# Design review of a nanobody against a bacterial DUF695 protein

The target was a DUF695 domain-containing protein from bacteria.

Target sequence: MEQAVIVYLLLNGGQFGAPQERESIFVLEDRLEQVIRDTSVGEFDGDEFGEGKCILYLYGPDAERLFVAIEPVLKSSPVAAGGYAIKRFGEAADSGAKEVRVTW

Starting nanobody, numbered sequentially along its chain: EVKLVESGGGLVQPGGSLRLSCAASGGIFSHPNMGWYRQTPGKQRDLVADIGLLGTANYGDSVKGRFTISRDNTKNTVYLQMNSLKPEDTAVYYCARIKPSWGGRRPPEVAYWGQGTQVTVSS

All structures and binding outcomes here were computed rather than measured.

## CDR2 and the tip of CDR3

Trial 1 changed the binder's glycine 52 to glutamate and leucine 54 to glycine, both in CDR2. Gly52 had grazed target Glu48, and Leu54 had rested against target Ile55. With these swaps, the binder was predicted to bind less readily, so the starting sequence remained the working design. The variant had no reliable placement on the target. Charge repulsion from Glu48 and loss of the leucine's bulk were both plausible causes.

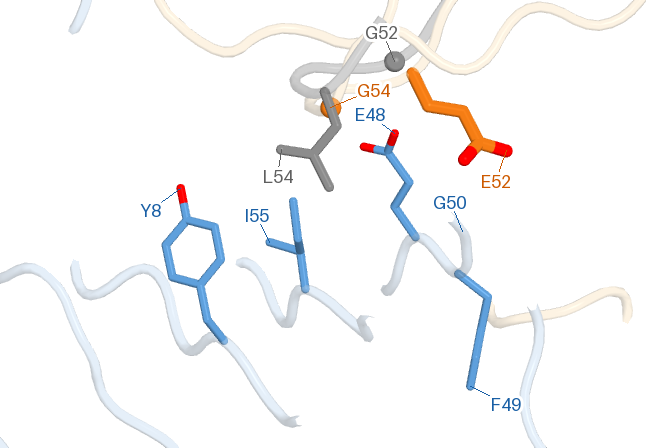
Glycine 52 to glutamate and leucine 54 to glycine, overlaid on the earlier pose near target Glu48 and Ile55, with old side chains gray, new ones orange and target residues blue. Each close-up shows one of several predicted models, with close polar atoms joined by dashes; the discussion ignores those that don't recur across predictions.

Trial 2 swapped asparagine 33 to alanine in CDR1 and tryptophan 102 to tyrosine in CDR3. Asn33 had brushed target Glu48 and Tyr57, while Trp102 had lain against target Glu33 and Phe44. The variant roughly kept its predicted affinity and was not adopted. Ala33 made no lasting contact, and Tyr102 only skimmed target Asp47. Binder Ser101 and Gly103 lost backbone hydrogen bonds to Asp47, while Lys99 settled against target Asp45. The contacts did not explain why the losses cost so little.

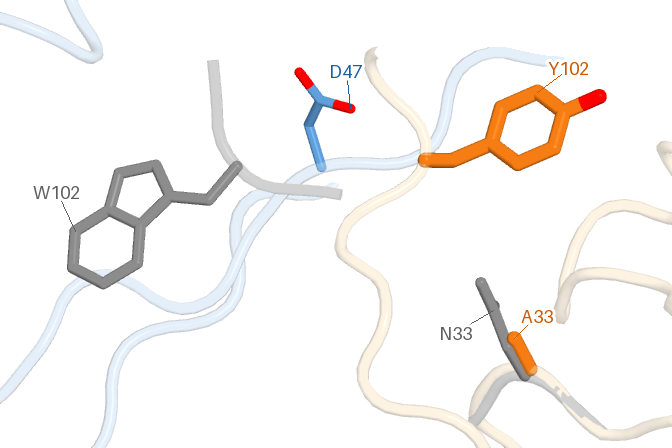
Asparagine 33 to alanine and tryptophan 102 to tyrosine, with target Asp47 and the old binder overlaid on the new pose.

Trial 3 evaluated leucine 53 to isoleucine and leucine 54 to asparagine. Binder Leu53 had leaned on target Tyr57 and hydrogen-bonded through its backbone to Glu48, while Leu54 had met target Ile55. This binder was predicted to bind more weakly than the working design and was dropped. Its position was uncertain, but branching close to the backbone at 53, or a polar amide beside Ile55, may have spoiled the fit.

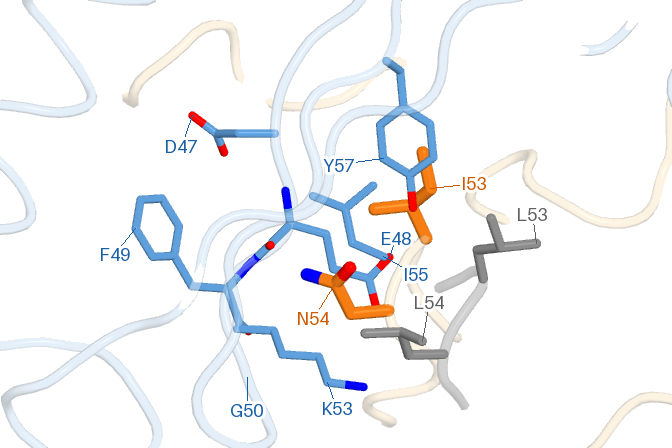
Leucine 53 to isoleucine and leucine 54 to asparagine, overlaid on the earlier pose near target Glu48, Ile55 and Tyr57.

Trial 4 combined proline 32 to isoleucine with tryptophan 102 to asparagine. The proline had sat against target Tyr57, and the tryptophan against target Glu33 and Phe44. The model suggested that the pair left affinity lower than before, and neither was kept. No dependable binding arrangement emerged. Since tyrosine had been tolerated at 102, an aromatic ring may matter there, though losing the proline's rigidity could also have been responsible.

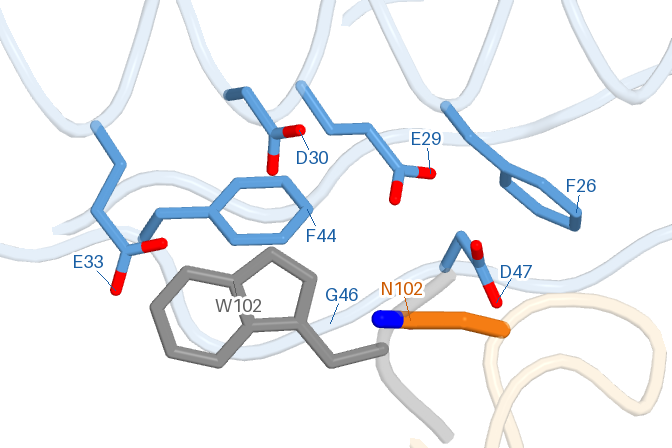
Tryptophan 102 to asparagine, near target Phe26, Glu33 and Phe44.

Trial 5 changed leucine 54 to methionine and glycine 103 to asparagine. Leu54 had contacted target Ile55, and the Gly103 backbone had hydrogen-bonded to target Glu29 and Asp47. Adding these swaps was expected to weaken binding, and the working design stood. The variant could not be placed with confidence. Methionine preserves hydrophobic character, so the difficulty may have been its shape, or a CDR3 turn that needed glycine's backbone freedom.

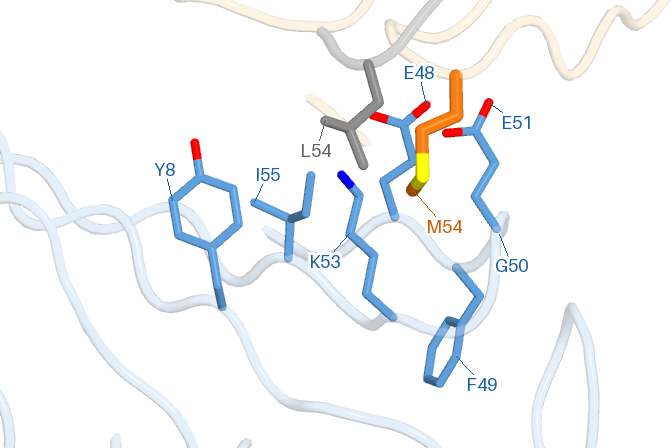
Leucine 54 to methionine, near target Phe49, Lys53 and Ile55.

Trial 6 swapped leucine 54 to glutamine and threonine 56 to valine. Beside the leucine's contact with target Ile55, Thr56 had lightly touched target Glu48, Phe49 and Glu51. The variant was expected to bind less tightly than the working design and was set aside. Its contacts were unresolved. Glycine, asparagine, methionine and glutamine had all fared worse at 54, suggesting a preference for leucine's shape, although each came with another swap.

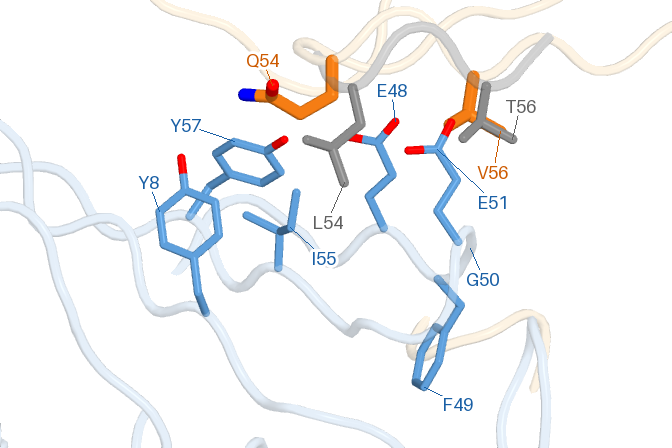
Leucine 54 to glutamine and threonine 56 to valine, near target Glu48, Glu51 and Ile55.

## CDR1 and the surroundings of target Asp45

Trial 7 changed histidine 31 to leucine in CDR1 and arginine 106 to glutamine in CDR3. His31 had hydrogen-bonded to target Asp45, and Arg106 to that residue's backbone. So altered, the binder was predicted to engage the target less readily and was not kept. It found no convincing position. Leucine's side chain cannot hydrogen-bond to a carboxylate, and glutamine is shorter than arginine and uncharged, so either could have loosened the hold on Asp45.

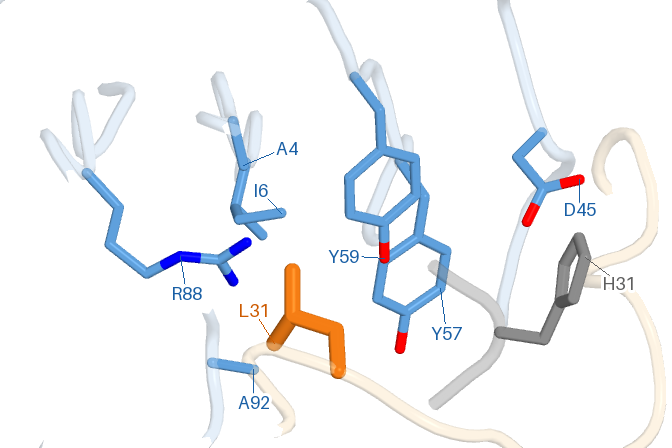
Histidine 31 to leucine, overlaid on the earlier pose near target Asp45, Tyr57 and Tyr59.

Trial 8 paired histidine 31 to asparagine with lysine 99 to tyrosine in CDR3. Both old residues had faced target Asp45, the histidine with a hydrogen bond and the lysine with only a glancing contact. The variant lost predicted affinity and was discarded. With no trustworthy structure of the complex, the reason stayed open: asparagine may have been too short, or the lysine's positive charge may have been missed.

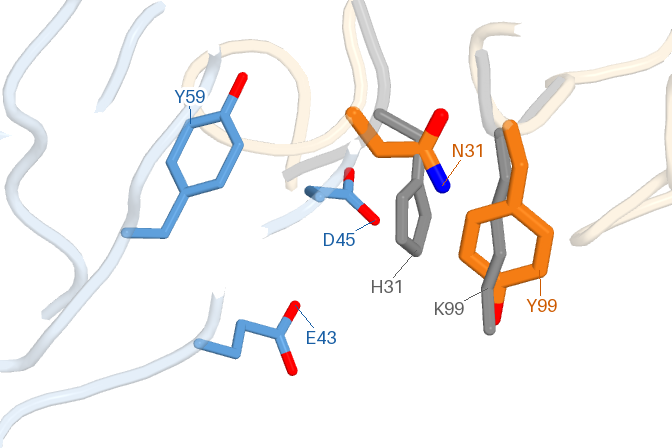
Histidine 31 to asparagine and lysine 99 to tyrosine, overlaid on the earlier pose near target Glu43, Asp45 and Tyr59.

Trial 9 evaluated serine 30 to isoleucine and proline 100 to leucine. The Ser30 backbone had hydrogen-bonded to target Tyr59, and Pro100 had nestled against target Gly46 and Tyr57. Modelled binding was weaker than for the working design, which stayed in place. The variant's orientation was unclear. Isoleucine may have crowded CDR1, or leucine may have failed to hold CDR3 in the shape set by proline.

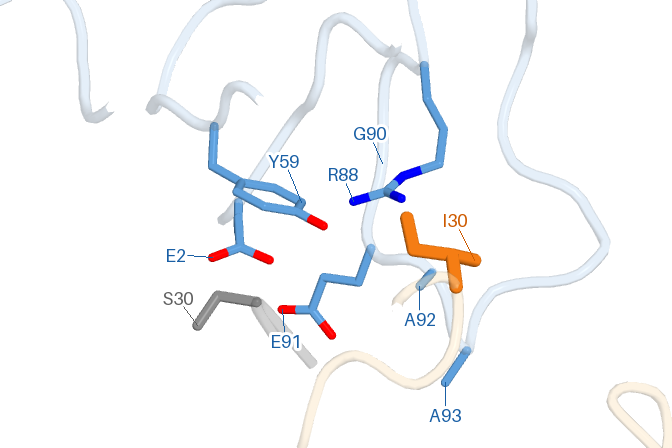
Serine 30 to isoleucine, overlaid on the earlier pose near target Glu2, Tyr59 and Arg88.

Trial 10 swapped glycine 55 to arginine in CDR2 and lysine 99 to glutamate. The old residues had only just reached target Glu48 and Asp45, respectively. The model put affinity lower than before, and the swaps were dropped. No reliable contacts could be assigned. Glutamate at 99 would probably be repelled by Asp45, though replacing a loop glycine with a bulky residue could have contributed.

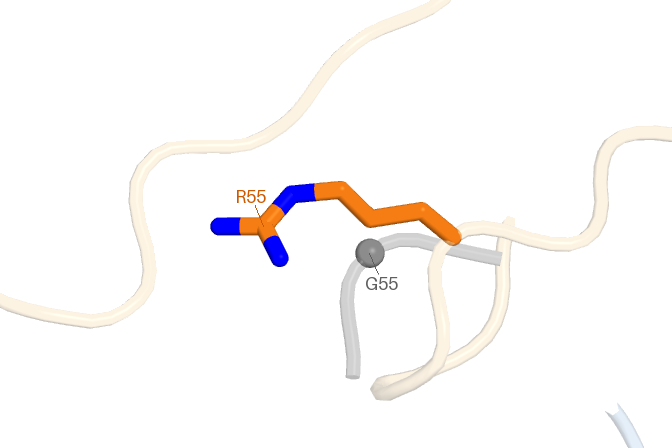
Glycine 55 to arginine, with no target residue near enough to be drawn.

Trial 11 changed proline 32 to alanine and threonine 56 to arginine. Pro32 had rested on target Tyr57, while Thr56 had skirted target Glu48, Phe49 and Glu51. Adding the pair was predicted to make binding weaker, so it was not carried forward. The complex was poorly defined. As in trial 4, CDR1 may have depended on the proline's constraint, but the arginine's effect could not be separated.

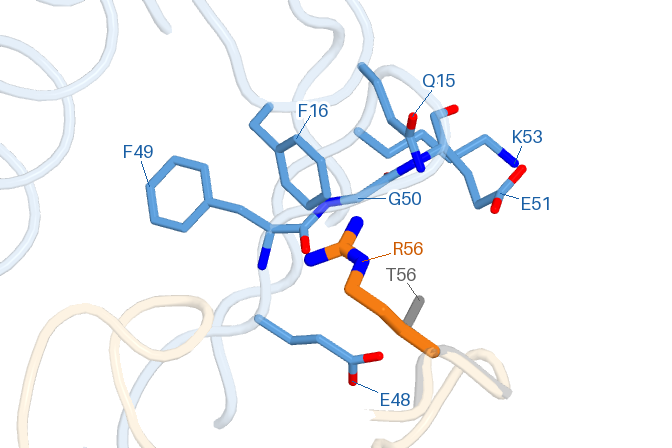
Threonine 56 to arginine, overlaid on the earlier pose near target Phe16, Glu48 and Glu51.

Trial 12 again included threonine 56 to arginine, now with lysine 99 to alanine. The threonine had faint contacts around target Glu48 and Glu51, and the lysine with target Asp45. The variant was expected to bind less tightly than the working design and was rejected. It too lacked a settled position. Nearby acids evidently did not guarantee a gain from arginine, and the result fitted the idea from trials 8 and 10 that a positive charge at 99 helped.

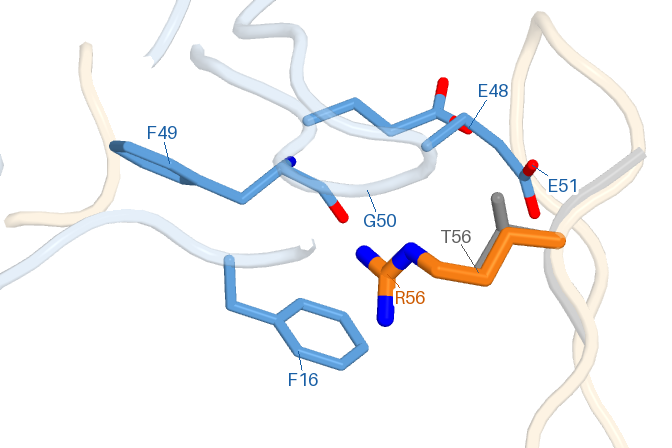
Threonine 56 to arginine, overlaid on the earlier pose beside target Glu48, Phe49 and Glu51.

Trial 13 swapped histidine 31 to arginine and alanine 111 to aspartate. His31 had hydrogen-bonded to target Asp45, whereas Ala111 in CDR3 had no consistent contact. With these swaps, the binder was predicted to bind far more readily, and it became the working design.

Arg31 formed salt bridges with target Glu2, Glu43 and Asp45 and lay against Tyr59. Binder Ser30 gained a hydrogen bond to target Glu2 and contact with Glu91, and binder Asn33 closed onto target Tyr57. Asp111 still had no stable partner. Arginine was therefore the likelier cause, since its long side chain and broad, charged tip can serve several carboxylates at once, but neither swap was tried alone.

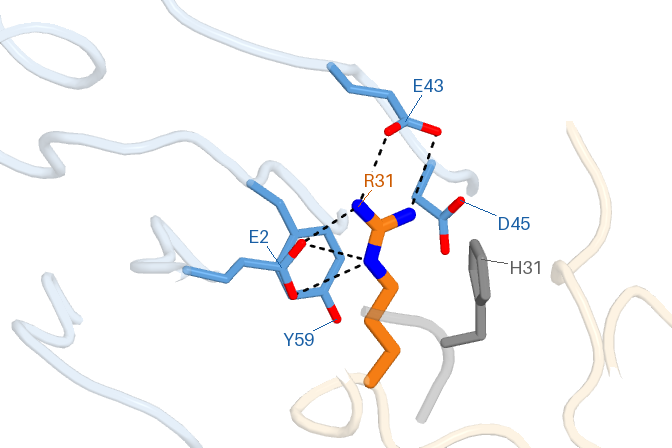
Histidine 31 to arginine, among target Glu2, Glu43, Asp45 and Tyr59.

## The loops around target Tyr57 and Asp47

Trial 14 changed phenylalanine 29 to serine and asparagine 33 to tyrosine, both in CDR1. In the working design, Phe29 had no persistent contact and Asn33 touched target Tyr57. The variant gained a great deal of predicted affinity and became the working design.

Tyr33 lay against both target Glu48 and Tyr57, while Ser29 only brushed the target loop from Glu91 to Ala93. Binder Lys99 gained a salt bridge to target Asp45, and Leu53 exchanged contact with target Ile55 for Ile6, although Leu54 lost a backbone hydrogen bond to target Glu48. The tyrosine ring probably filled space that asparagine had left open. Removing an unengaged phenylalanine may also have helped.

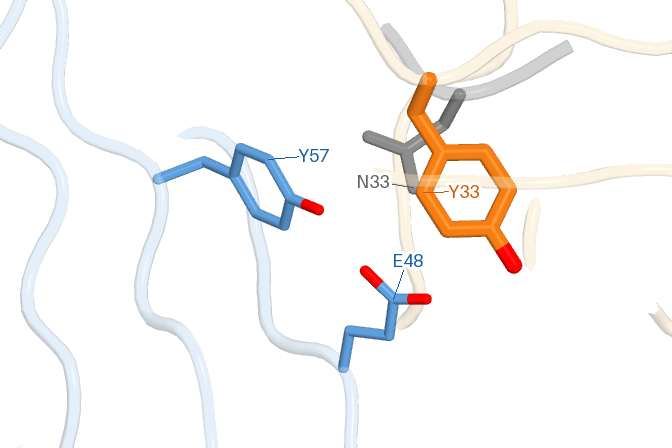
Asparagine 33 to tyrosine, beside target Glu48 and Tyr57.

Trial 15 evaluated proline 100 to valine and serine 101 to histidine. Pro100 had fitted against target Asp45, Gly46, Asp47 and Tyr57, and Ser101 had hydrogen-bonded to Asp47 through both backbone and side chain. This binder was predicted to bind far more weakly than the working design and was dropped. It shifted on the target, with Val100 retaining only Asp45 and His101 only the bond between backbones. The proline ring and small serine hydroxyl probably suited this close approach to the target strand.

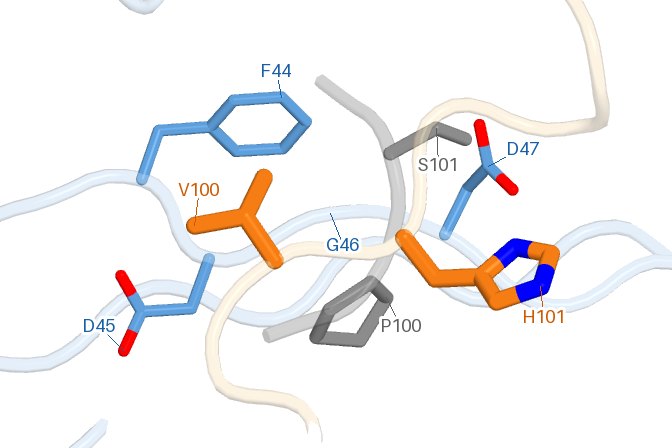
Proline 100 to valine and serine 101 to histidine, along target Phe44 to Asp47, with the old binder overlaid on the new pose.

Trial 16 combined serine 29 to isoleucine with proline 100 to leucine. Ser29 had grazed target Glu91 to Ala93, and Pro100 had covered target Asp45 to Asp47 and Tyr57. The model suggested much lower affinity, leaving the working design unchanged. Ile29 scarcely reached target Ala92, and Leu100 only skimmed the strand and no longer met Tyr57. Together with trials 9 and 15, this suggested that proline's shape mattered more than hydrophobic bulk.

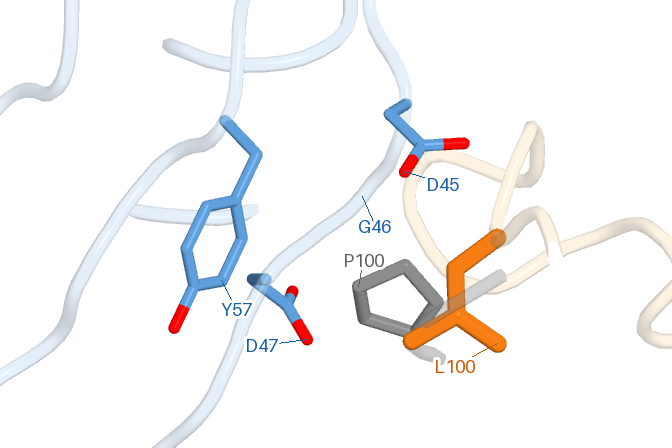
Proline 100 to leucine, near target Asp45, Gly46, Asp47 and Tyr57.

Trial 17 swapped tyrosine 33 to lysine and serine 101 to glycine. Tyr33 had spanned target Glu48 and Tyr57, and Ser101 had hydrogen-bonded to target Asp47. Adding these swaps was expected to make binding far weaker, and neither was kept. Lys33 found no lasting partner, and Gly101 preserved only the backbone pairing with Asp47. Loss of the aromatic contact, the hydroxyl's hydrogen bonds, or both probably explained the decline.

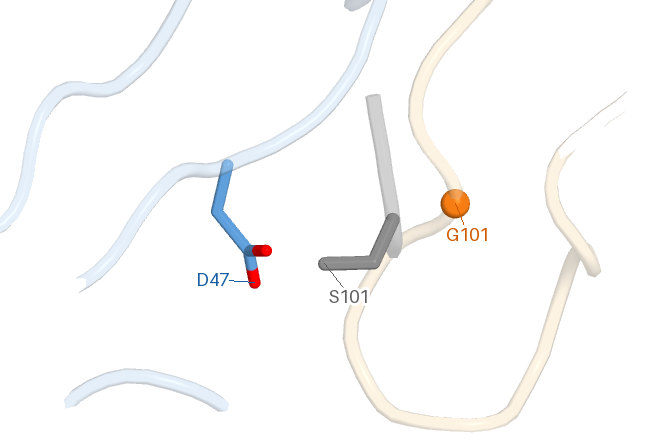
Serine 101 to glycine, beside target Asp47.

Trial 18 changed arginine 31 to lysine and glycine 103 to threonine. Arg31 had bridged target Glu2, Glu43 and Asp45, and the Gly103 backbone had bonded to target Glu29 and Asp47. The variant was expected to bind far less tightly than the working design and was discarded. It could not be positioned reliably. Lysine keeps the charge but lacks arginine's spread of hydrogen-bond donors, while threonine may have strained the CDR3 turn, so either could have been responsible.

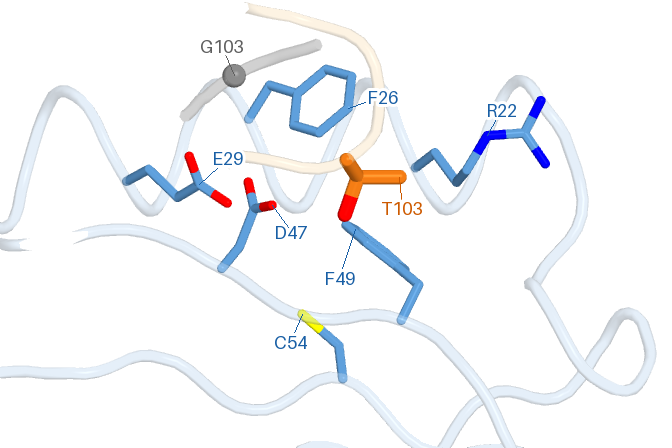
Glycine 103 to threonine, overlaid on the earlier pose near target Phe26, Glu29 and Asp47.

## The interface as a whole

The best design came from trial 14 and carried phenylalanine 29 to serine, histidine 31 to arginine, asparagine 33 to tyrosine and alanine 111 to aspartate. Its predicted binding was far better than at the start, and its interface was modelled with confidence.

Final sequence: EVKLVESGGGLVQPGGSLRLSCAASGGISSRPYMGWYRQTPGKQRDLVADIGLLGTANYGDSVKGRFTISRDNTKNTVYLQMNSLKPEDTAVYYCARIKPSWGGRRPPEVDYWGQGTQVTVSS

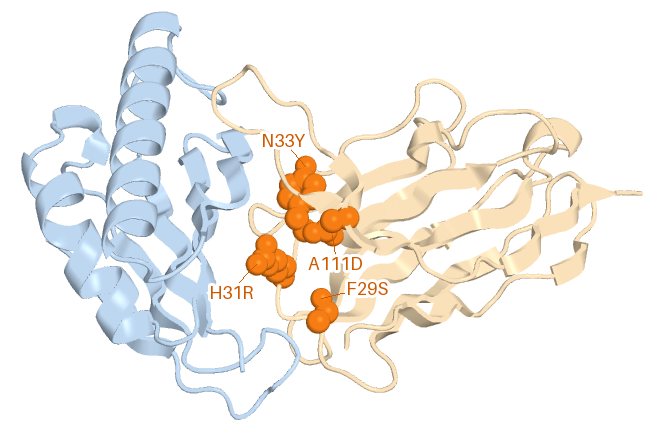
The whole final complex, with the target pale blue, the binder pale orange and the side chains that differ from the start as orange spheres.

The predictions favored a binder that met the target's acidic strands with well-placed positive charge and close packing. In CDR1, that meant arginine at 31 for target Glu2, Glu43 and Asp45, proline at 32, and tyrosine at 33 against target Glu48 and Tyr57. In CDR2, it meant leucines at 53 and 54 over target Ile6, Tyr57 and Ile55.

In CDR3, they favored lysine at 99 beside target Glu43 and Asp45, proline at 100, serine at 101 for target Asp47, an aromatic residue at 102 and glycine at 103. Binder Arg106 bonded to the backbone of target Asp45, and Arg105, which was never varied, formed a salt bridge with target Asp30.

The predictions argued against replacing those prolines and leucines, enlarging the loop glycines, removing the positive charge at 99, or adding basic residues at 33, 55 or 56 merely because an acid lay nearby. Because every trial carried paired swaps, each preference for a single position remained an inference.